The target is an archaeal protein containing a DUF3368 domain. Its binding site is a nonpolar patch where helices meet strands, bordered by charged side chains and exposed backbone.

Target sequence: MIVADTSALVSLASIDLLETFLSEFDVHTTDTVIQELEETASYDDRHGDAAQAVLNNSDRIPTHSAPESFTSSRVDRGEGSCAGIANEEGAEFLITDDLRALPELQMVTDSQVAISPIVLKALVQRDVLEQEEAVERLNELAEQRDWLGAPIYRRAKSLLD

Starting design, a helical minibinder of 63 residues: MSKLERDLLQGLEEIDNAKTKEEVLAVRRKYAEVFLMAPRSASPRARELADRLKREIKEKLSQ

However plausible, all structures and binding effects described here are computed, not measured. Each variant makes one or more swaps in the incumbent, the best binder so far.

## Variant 1: K54→R

K54, on the binder's third helix, only grazes target E92. Binding-wise, the K54→R variant is predicted to be improved, and it becomes the incumbent. Arginine forms a salt bridge with E92, probably because its longer side chain and broad guanidinium group reach the carboxylate more easily.

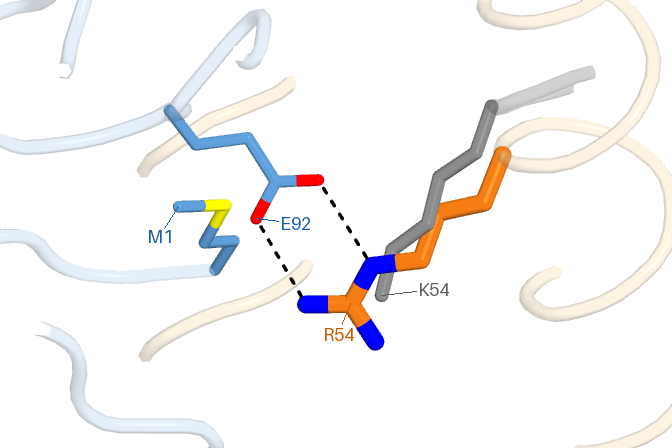
K54→R beside target M1 and E92, with the old side chain gray, the new one orange and target residues blue. In every panel, a dashed line is a polar contact in that particular model; the description keeps to bonds found in a majority of the models.

## Variant 2: L25→I

L25, on the binder's second helix, rests against target D110. Once L25→I is introduced, the modelled interaction persists essentially unaltered, so the incumbent stays. Isoleucine keeps that contact. Binder R28 and R29 gain hydrogen bonds to the target backbone while binder F35 loses one to target R126, with no evident net benefit.

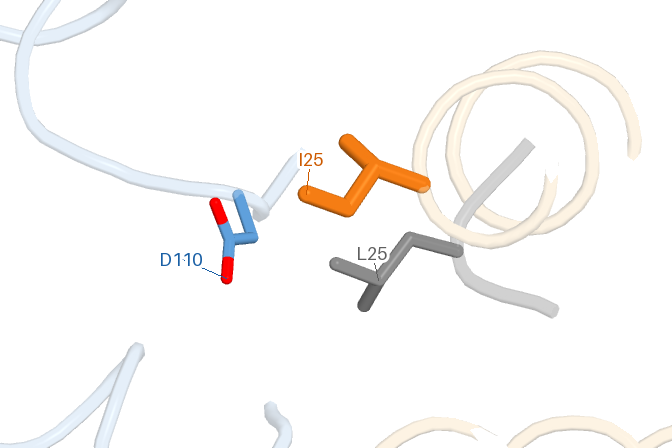
L25→I beside target D110.

## Variant 3: R54→N

Binder R54 holds the salt bridge to target E92. R54→N is expected to weaken binding greatly, and arginine is retained. Short, neutral asparagine hardly reaches E92, which suggests that this position needs both length and positive charge.

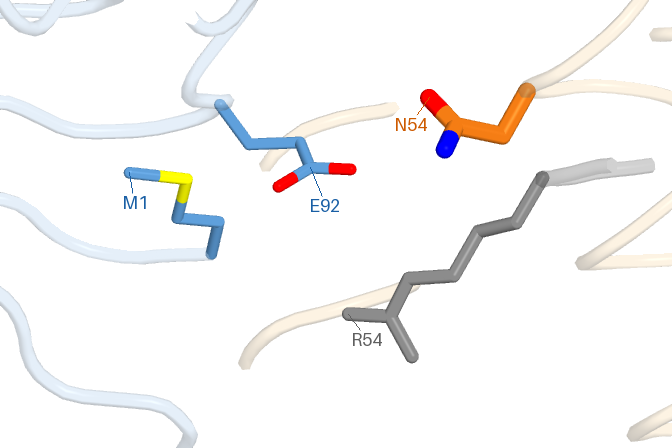
R54→N beside target M1 and E92.

## Variant 4: E22→Q

E22, on the binder's second helix, has no lasting contact with the target. Binding-wise, the E22→Q variant is computed to be about the same, and it is set aside. Glutamine also stays clear of the target, so this charge seems to matter little, although binder R28 gains a hydrogen bond to the backbone of target D110.

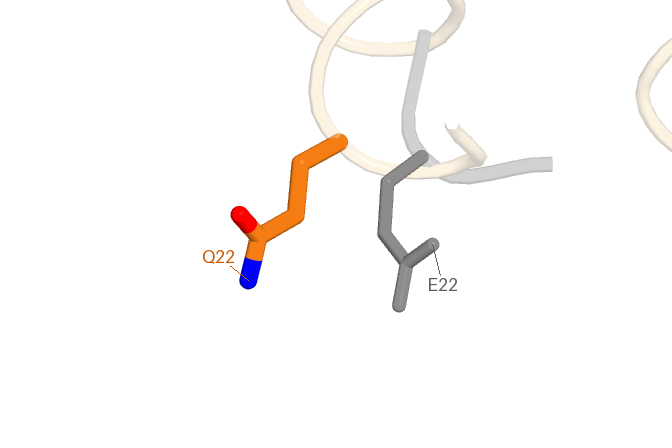
E22→Q, with no target residue near enough to draw.

## Variant 5: L25→I/A50→E

Binder L25 lies against target D110, while A50, on the binder's third helix, makes no regular target contact. Once L25→I/A50→E is introduced, the predicted interaction strengthens, and both swaps are carried forward.

I25 still meets D110. Binder R28 gains a hydrogen bond to the backbone of target A91, and binder R29 to those of target Q106 and T109, while binder F35 and L36 lose backbone bonds to target R126. Since L25→I alone is neutral, A50→E probably makes the difference, by itself or in combination. E50 does not steadily touch the target, so the contacts leave the gain unexplained.

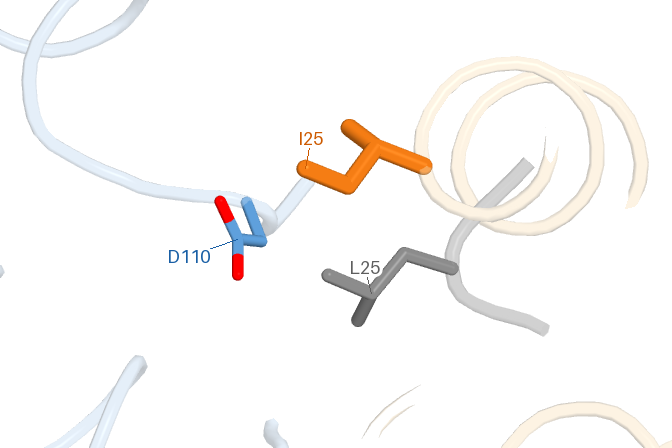
L25→I beside target D110.

## Variant 6: K21→R

K21, on the binder's second helix, brushes target D110. K21→R is expected to leave binding much as it is, so lysine stays. Arginine does form a salt bridge with D110, but the cost of desolvating and ordering the pair may cancel the attraction.

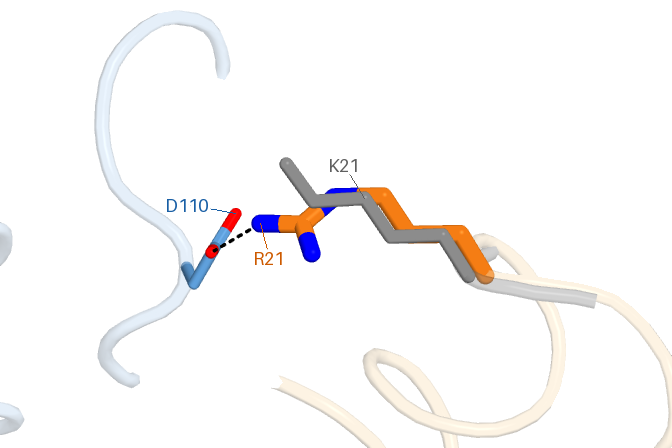
K21→R beside target D110.

## Variant 7: K21→L

The same lysine, in glancing contact with target D110, now becomes leucine. Binding-wise, the K21→L variant is predicted to be impaired, and it is dropped. Leucine makes no lasting target contact. As lysine and arginine perform alike, a positive charge near D110 may help even without a fixed salt bridge.

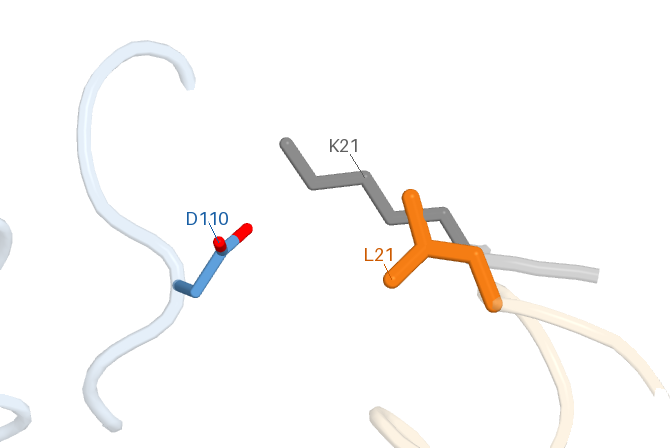
K21→L beside target D110.

## Variant 8: L36→M

L36, on the binder's second helix, nestles among target I2, F25, F93, I118 and A122. Once L36→M is introduced, the computed interaction remains about as strong, and leucine is kept. Methionine touches the same residues and regains the backbone hydrogen bond to target R126. The patch apparently accepts either of these similarly sized nonpolar side chains.

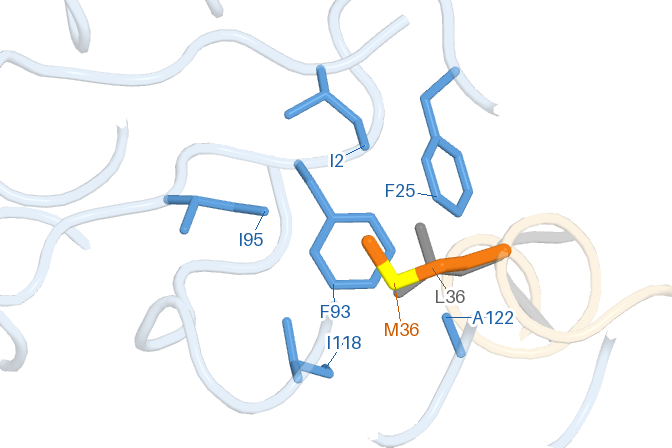
L36→M among target I2, F25, F93, I95, I118 and A122.

## Variant 9: E33→Q

E33, on the binder's second helix, leans on target F93 and hydrogen-bonds to target Q112. E33→Q is expected to weaken binding and is not adopted. Glutamine keeps the hydrogen bond but loses the F93 contact. The two side chains are close in shape, so the negative charge probably contributes.

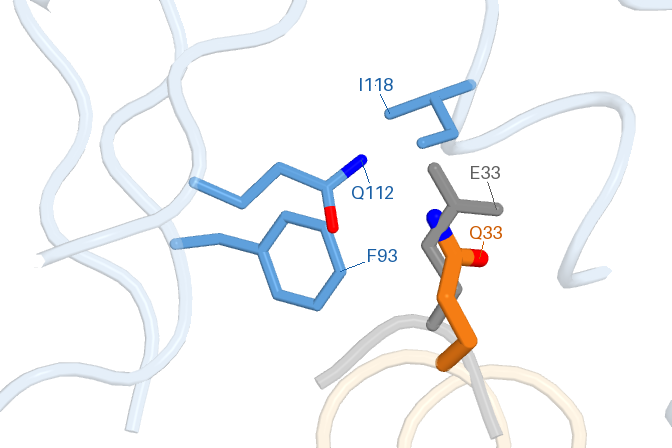
E33→Q beside target F93, Q112 and I118.

## Variant 10: V34→Y/M37→Q

On the binder's second helix, V34 has no regular target partner, whereas M37 lies across target I118, K121, A122 and Q125. Binding-wise, the V34→Y/M37→Q variant is modelled as severely impaired, and the incumbent stands. Y34 finds no partner either, and Q37 retains only Q125, now with a hydrogen bond. Lost nonpolar packing is a likely cause, though neither swap is tested alone.

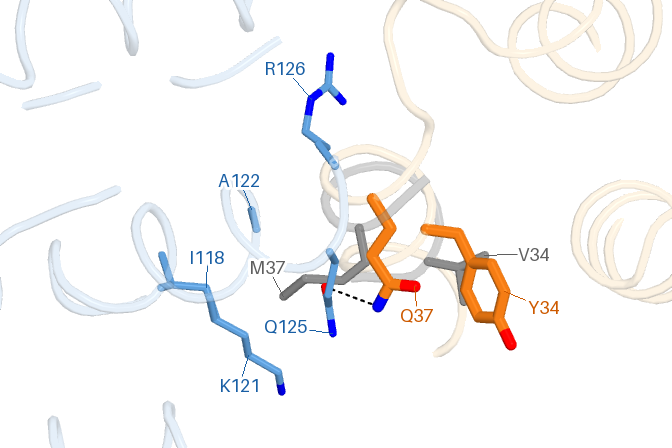
V34→Y/M37→Q with target I118, K121, A122, Q125 and R126.

## Variant 11: E33→S/L36→E

Binder E33 meets target F93 and Q112, and binder L36 occupies the nonpolar patch. Once E33→S/L36→E is introduced, the predicted interaction weakens sharply, and the pair is discarded. The binder can no longer be placed reliably, so its contacts are unknown. Burying a carboxylate among nonpolar residues should be costly, but shortening residue 33 may also hurt.

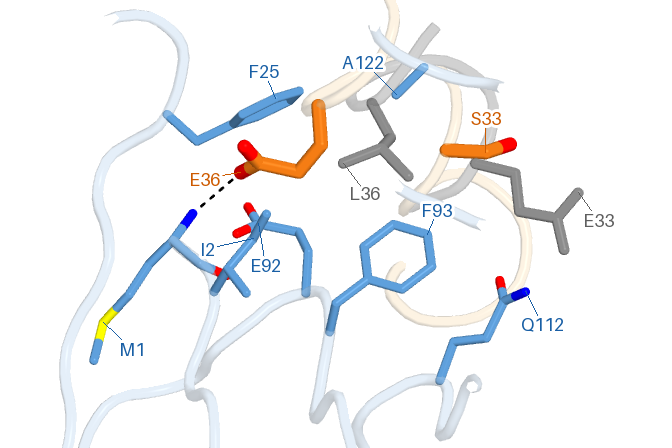
E33→S/L36→E with target M1, I2, F25, E92, F93, Q112 and A122.

## Variant 12: F35→K

F35, on the binder's second helix, lies against target E92. F35→K is expected to weaken binding greatly, so phenylalanine stays. Lysine forms a salt bridge with E92, but this apparently cannot replace the packing of a broad nonpolar side chain.

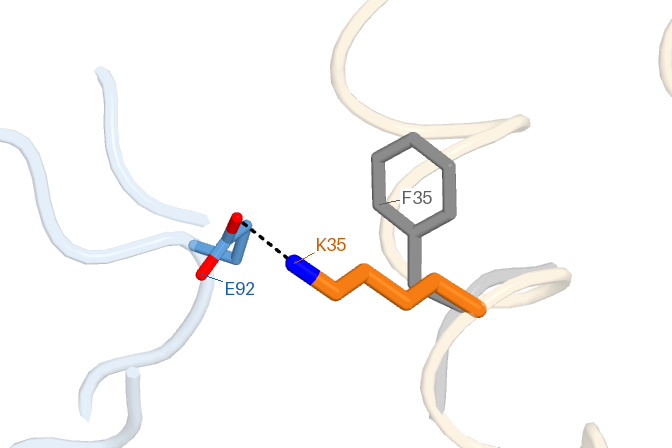
F35→K beside target E92.

## Variant 13: R40→W

R40, in the loop after the binder's second helix, rests on target E24 and forms a salt bridge with it. Binding-wise, the R40→W variant is predicted to be impaired, and arginine remains. Tryptophan only skims target E24 and R126, so its bulk seems a poor exchange for the charge pair.

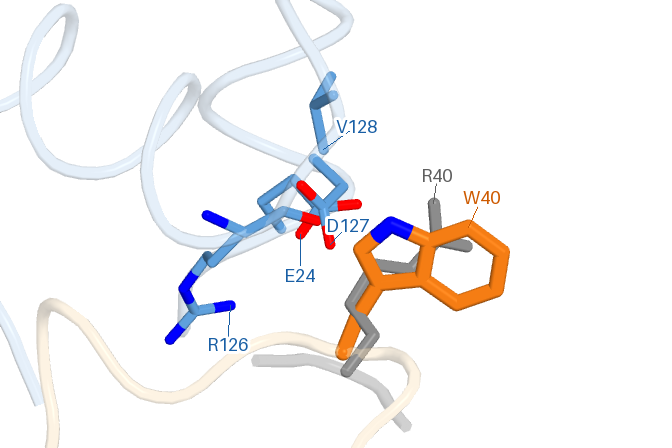
R40→W beside target E24, R126, D127 and V128.

## Variant 14: F35→M/L36→K

Binder F35 contacts target E92, while its neighbour L36 sits in the nonpolar patch. Once F35→M/L36→K is introduced, the computed interaction weakens drastically, and neither swap is kept. No trustworthy bound arrangement emerges. A charge at position 36 is again a plausible cause, although its effect cannot be separated from that of the accompanying swap.

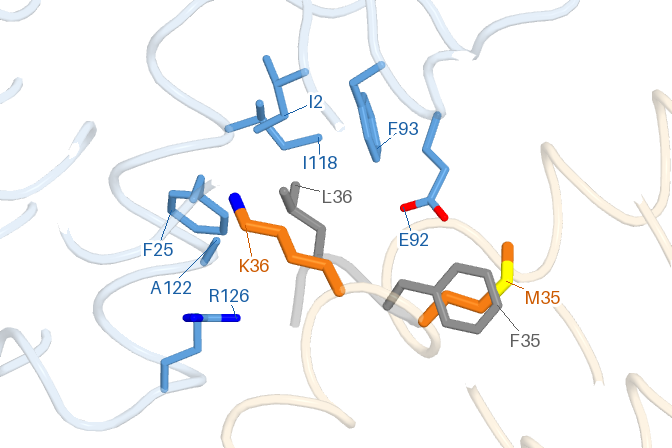
F35→M/L36→K laid onto the incumbent's pose, with target I2, F25, E92, F93, I118, A122 and R126.

## Variant 15: F35→Y

Here the ring of binder F35, lying against target E92, acquires a hydroxyl group. F35→Y is expected to weaken binding severely and is rejected. Tyrosine keeps the E92 contact and gains a backbone hydrogen bond to target R126, while binder M37 loses touch with target I118. These changes hardly explain so large a loss; the polar hydroxyl may be poorly accommodated.

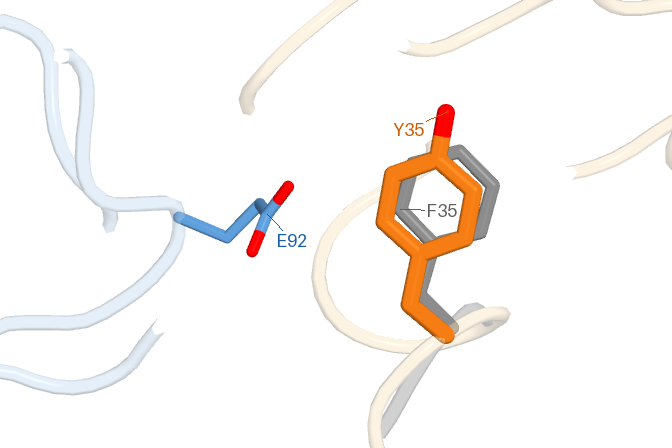
F35→Y beside target E92.

## Variant 16: R29→F

R29, on the binder's second helix, hydrogen-bonds to the backbones of target Q106, T109 and D110, and presses against Q106, D110 and Q112. Binding-wise, the R29→F variant is predicted to be improved, and it becomes the incumbent.

Phenylalanine lies on target Q106, S111 and Q112, with a backbone hydrogen bond to Q112. Binder A32 now reaches Q112 too, and binder E33 forms a salt bridge with target K121, although some contacts with target I2, A91 and I118 lapse. A rigid ring may seat the helix better than a flexible arginine that must shed water to bond.

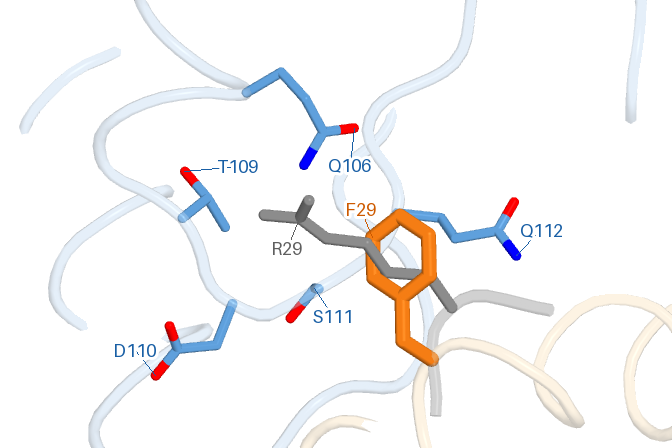
R29→F beside target Q106, T109, D110, S111 and Q112.

## Variant 17: F35→G

Binder F35 now both touches target E92 and bonds through its backbone to target R126. Once F35→G is introduced, the modelled interaction weakens greatly, and the incumbent holds. Only the backbone bond survives. The missing side chain is the likely cause, and glycine may also destabilize the helix.

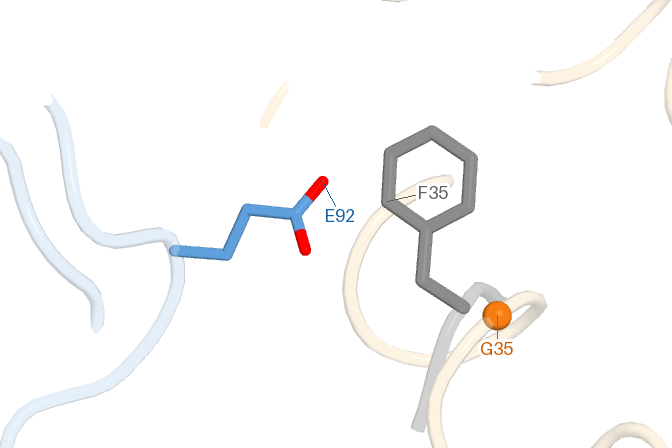
F35→G beside target E92.

## Variant 18: F35→L/L36→M

Binder F35 rests on target E92, and binder L36 on target F25, F93, I118 and A122; both backbones bond to target R126. F35→L/L36→M is expected to leave binding roughly as is, so the pair is not adopted. L35 only brushes E92 and R126, while M36 keeps the old contacts and adds target V119. Leucine may preserve enough nonpolar bulk at position 35, or methionine may offset a loss there.

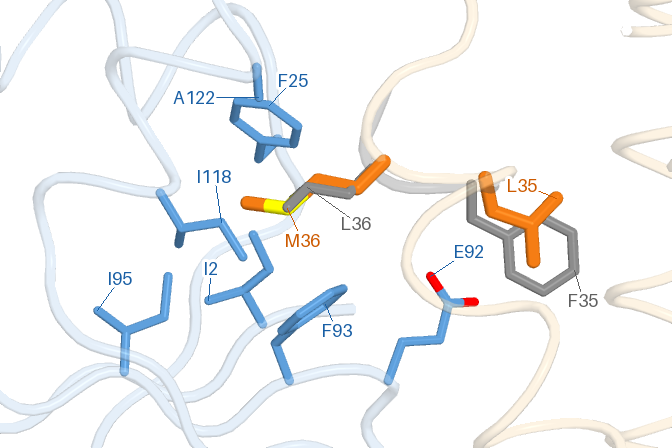
F35→L/L36→M with target I2, F25, E92, F93, I95, I118 and A122.

## The final design

The best design overall is variant 16, which carries L25→I/R29→F/A50→E/K54→R and is predicted to bind far better than the starting design. Its interface is modelled with confidence.

Final sequence: MSKLERDLLQGLEEIDNAKTKEEVIAVRFKYAEVFLMAPRSASPRARELEDRLRREIKEKLSQ

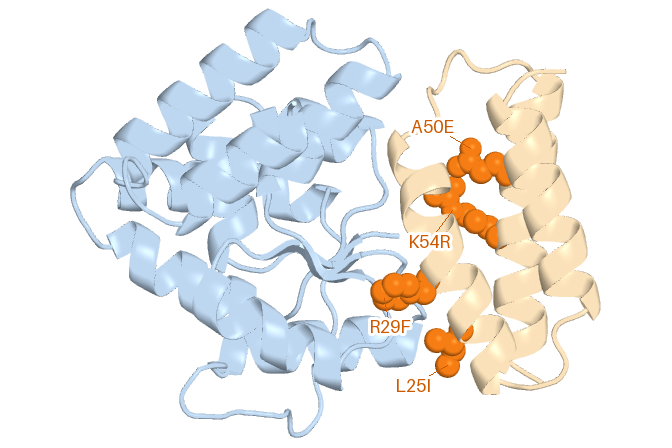
The final complex, with the target pale blue, the binder pale orange and side chains that differ from the start as orange spheres.

## What this target wants

The predictions favor a binder helix with a nonpolar centre. Leucine or methionine at position 36 fills the patch around target F25, F93, I118 and A122, flanked by binder A32 and M37. Phenylalanine is preferred at 29, against target Q106, S111 and Q112, and suits 35, against target E92; leucine is tolerated there at least alongside M36.

Around this centre they favor complementary charges: arginine at 54 for target E92, arginine at 40 for target E24, glutamate at 33 near target K121, and lysine or arginine at 21 near target D110. Binder E50 with I25 also helps, for no clear structural reason.

They disfavor removing those complementary charges and placing lysine, tyrosine or glycine at 35. On the evidence of paired swaps only, a charge at 36 and glutamine at 37 are also best avoided. An added salt bridge does not by itself assure better predicted binding, especially where it replaces nonpolar packing.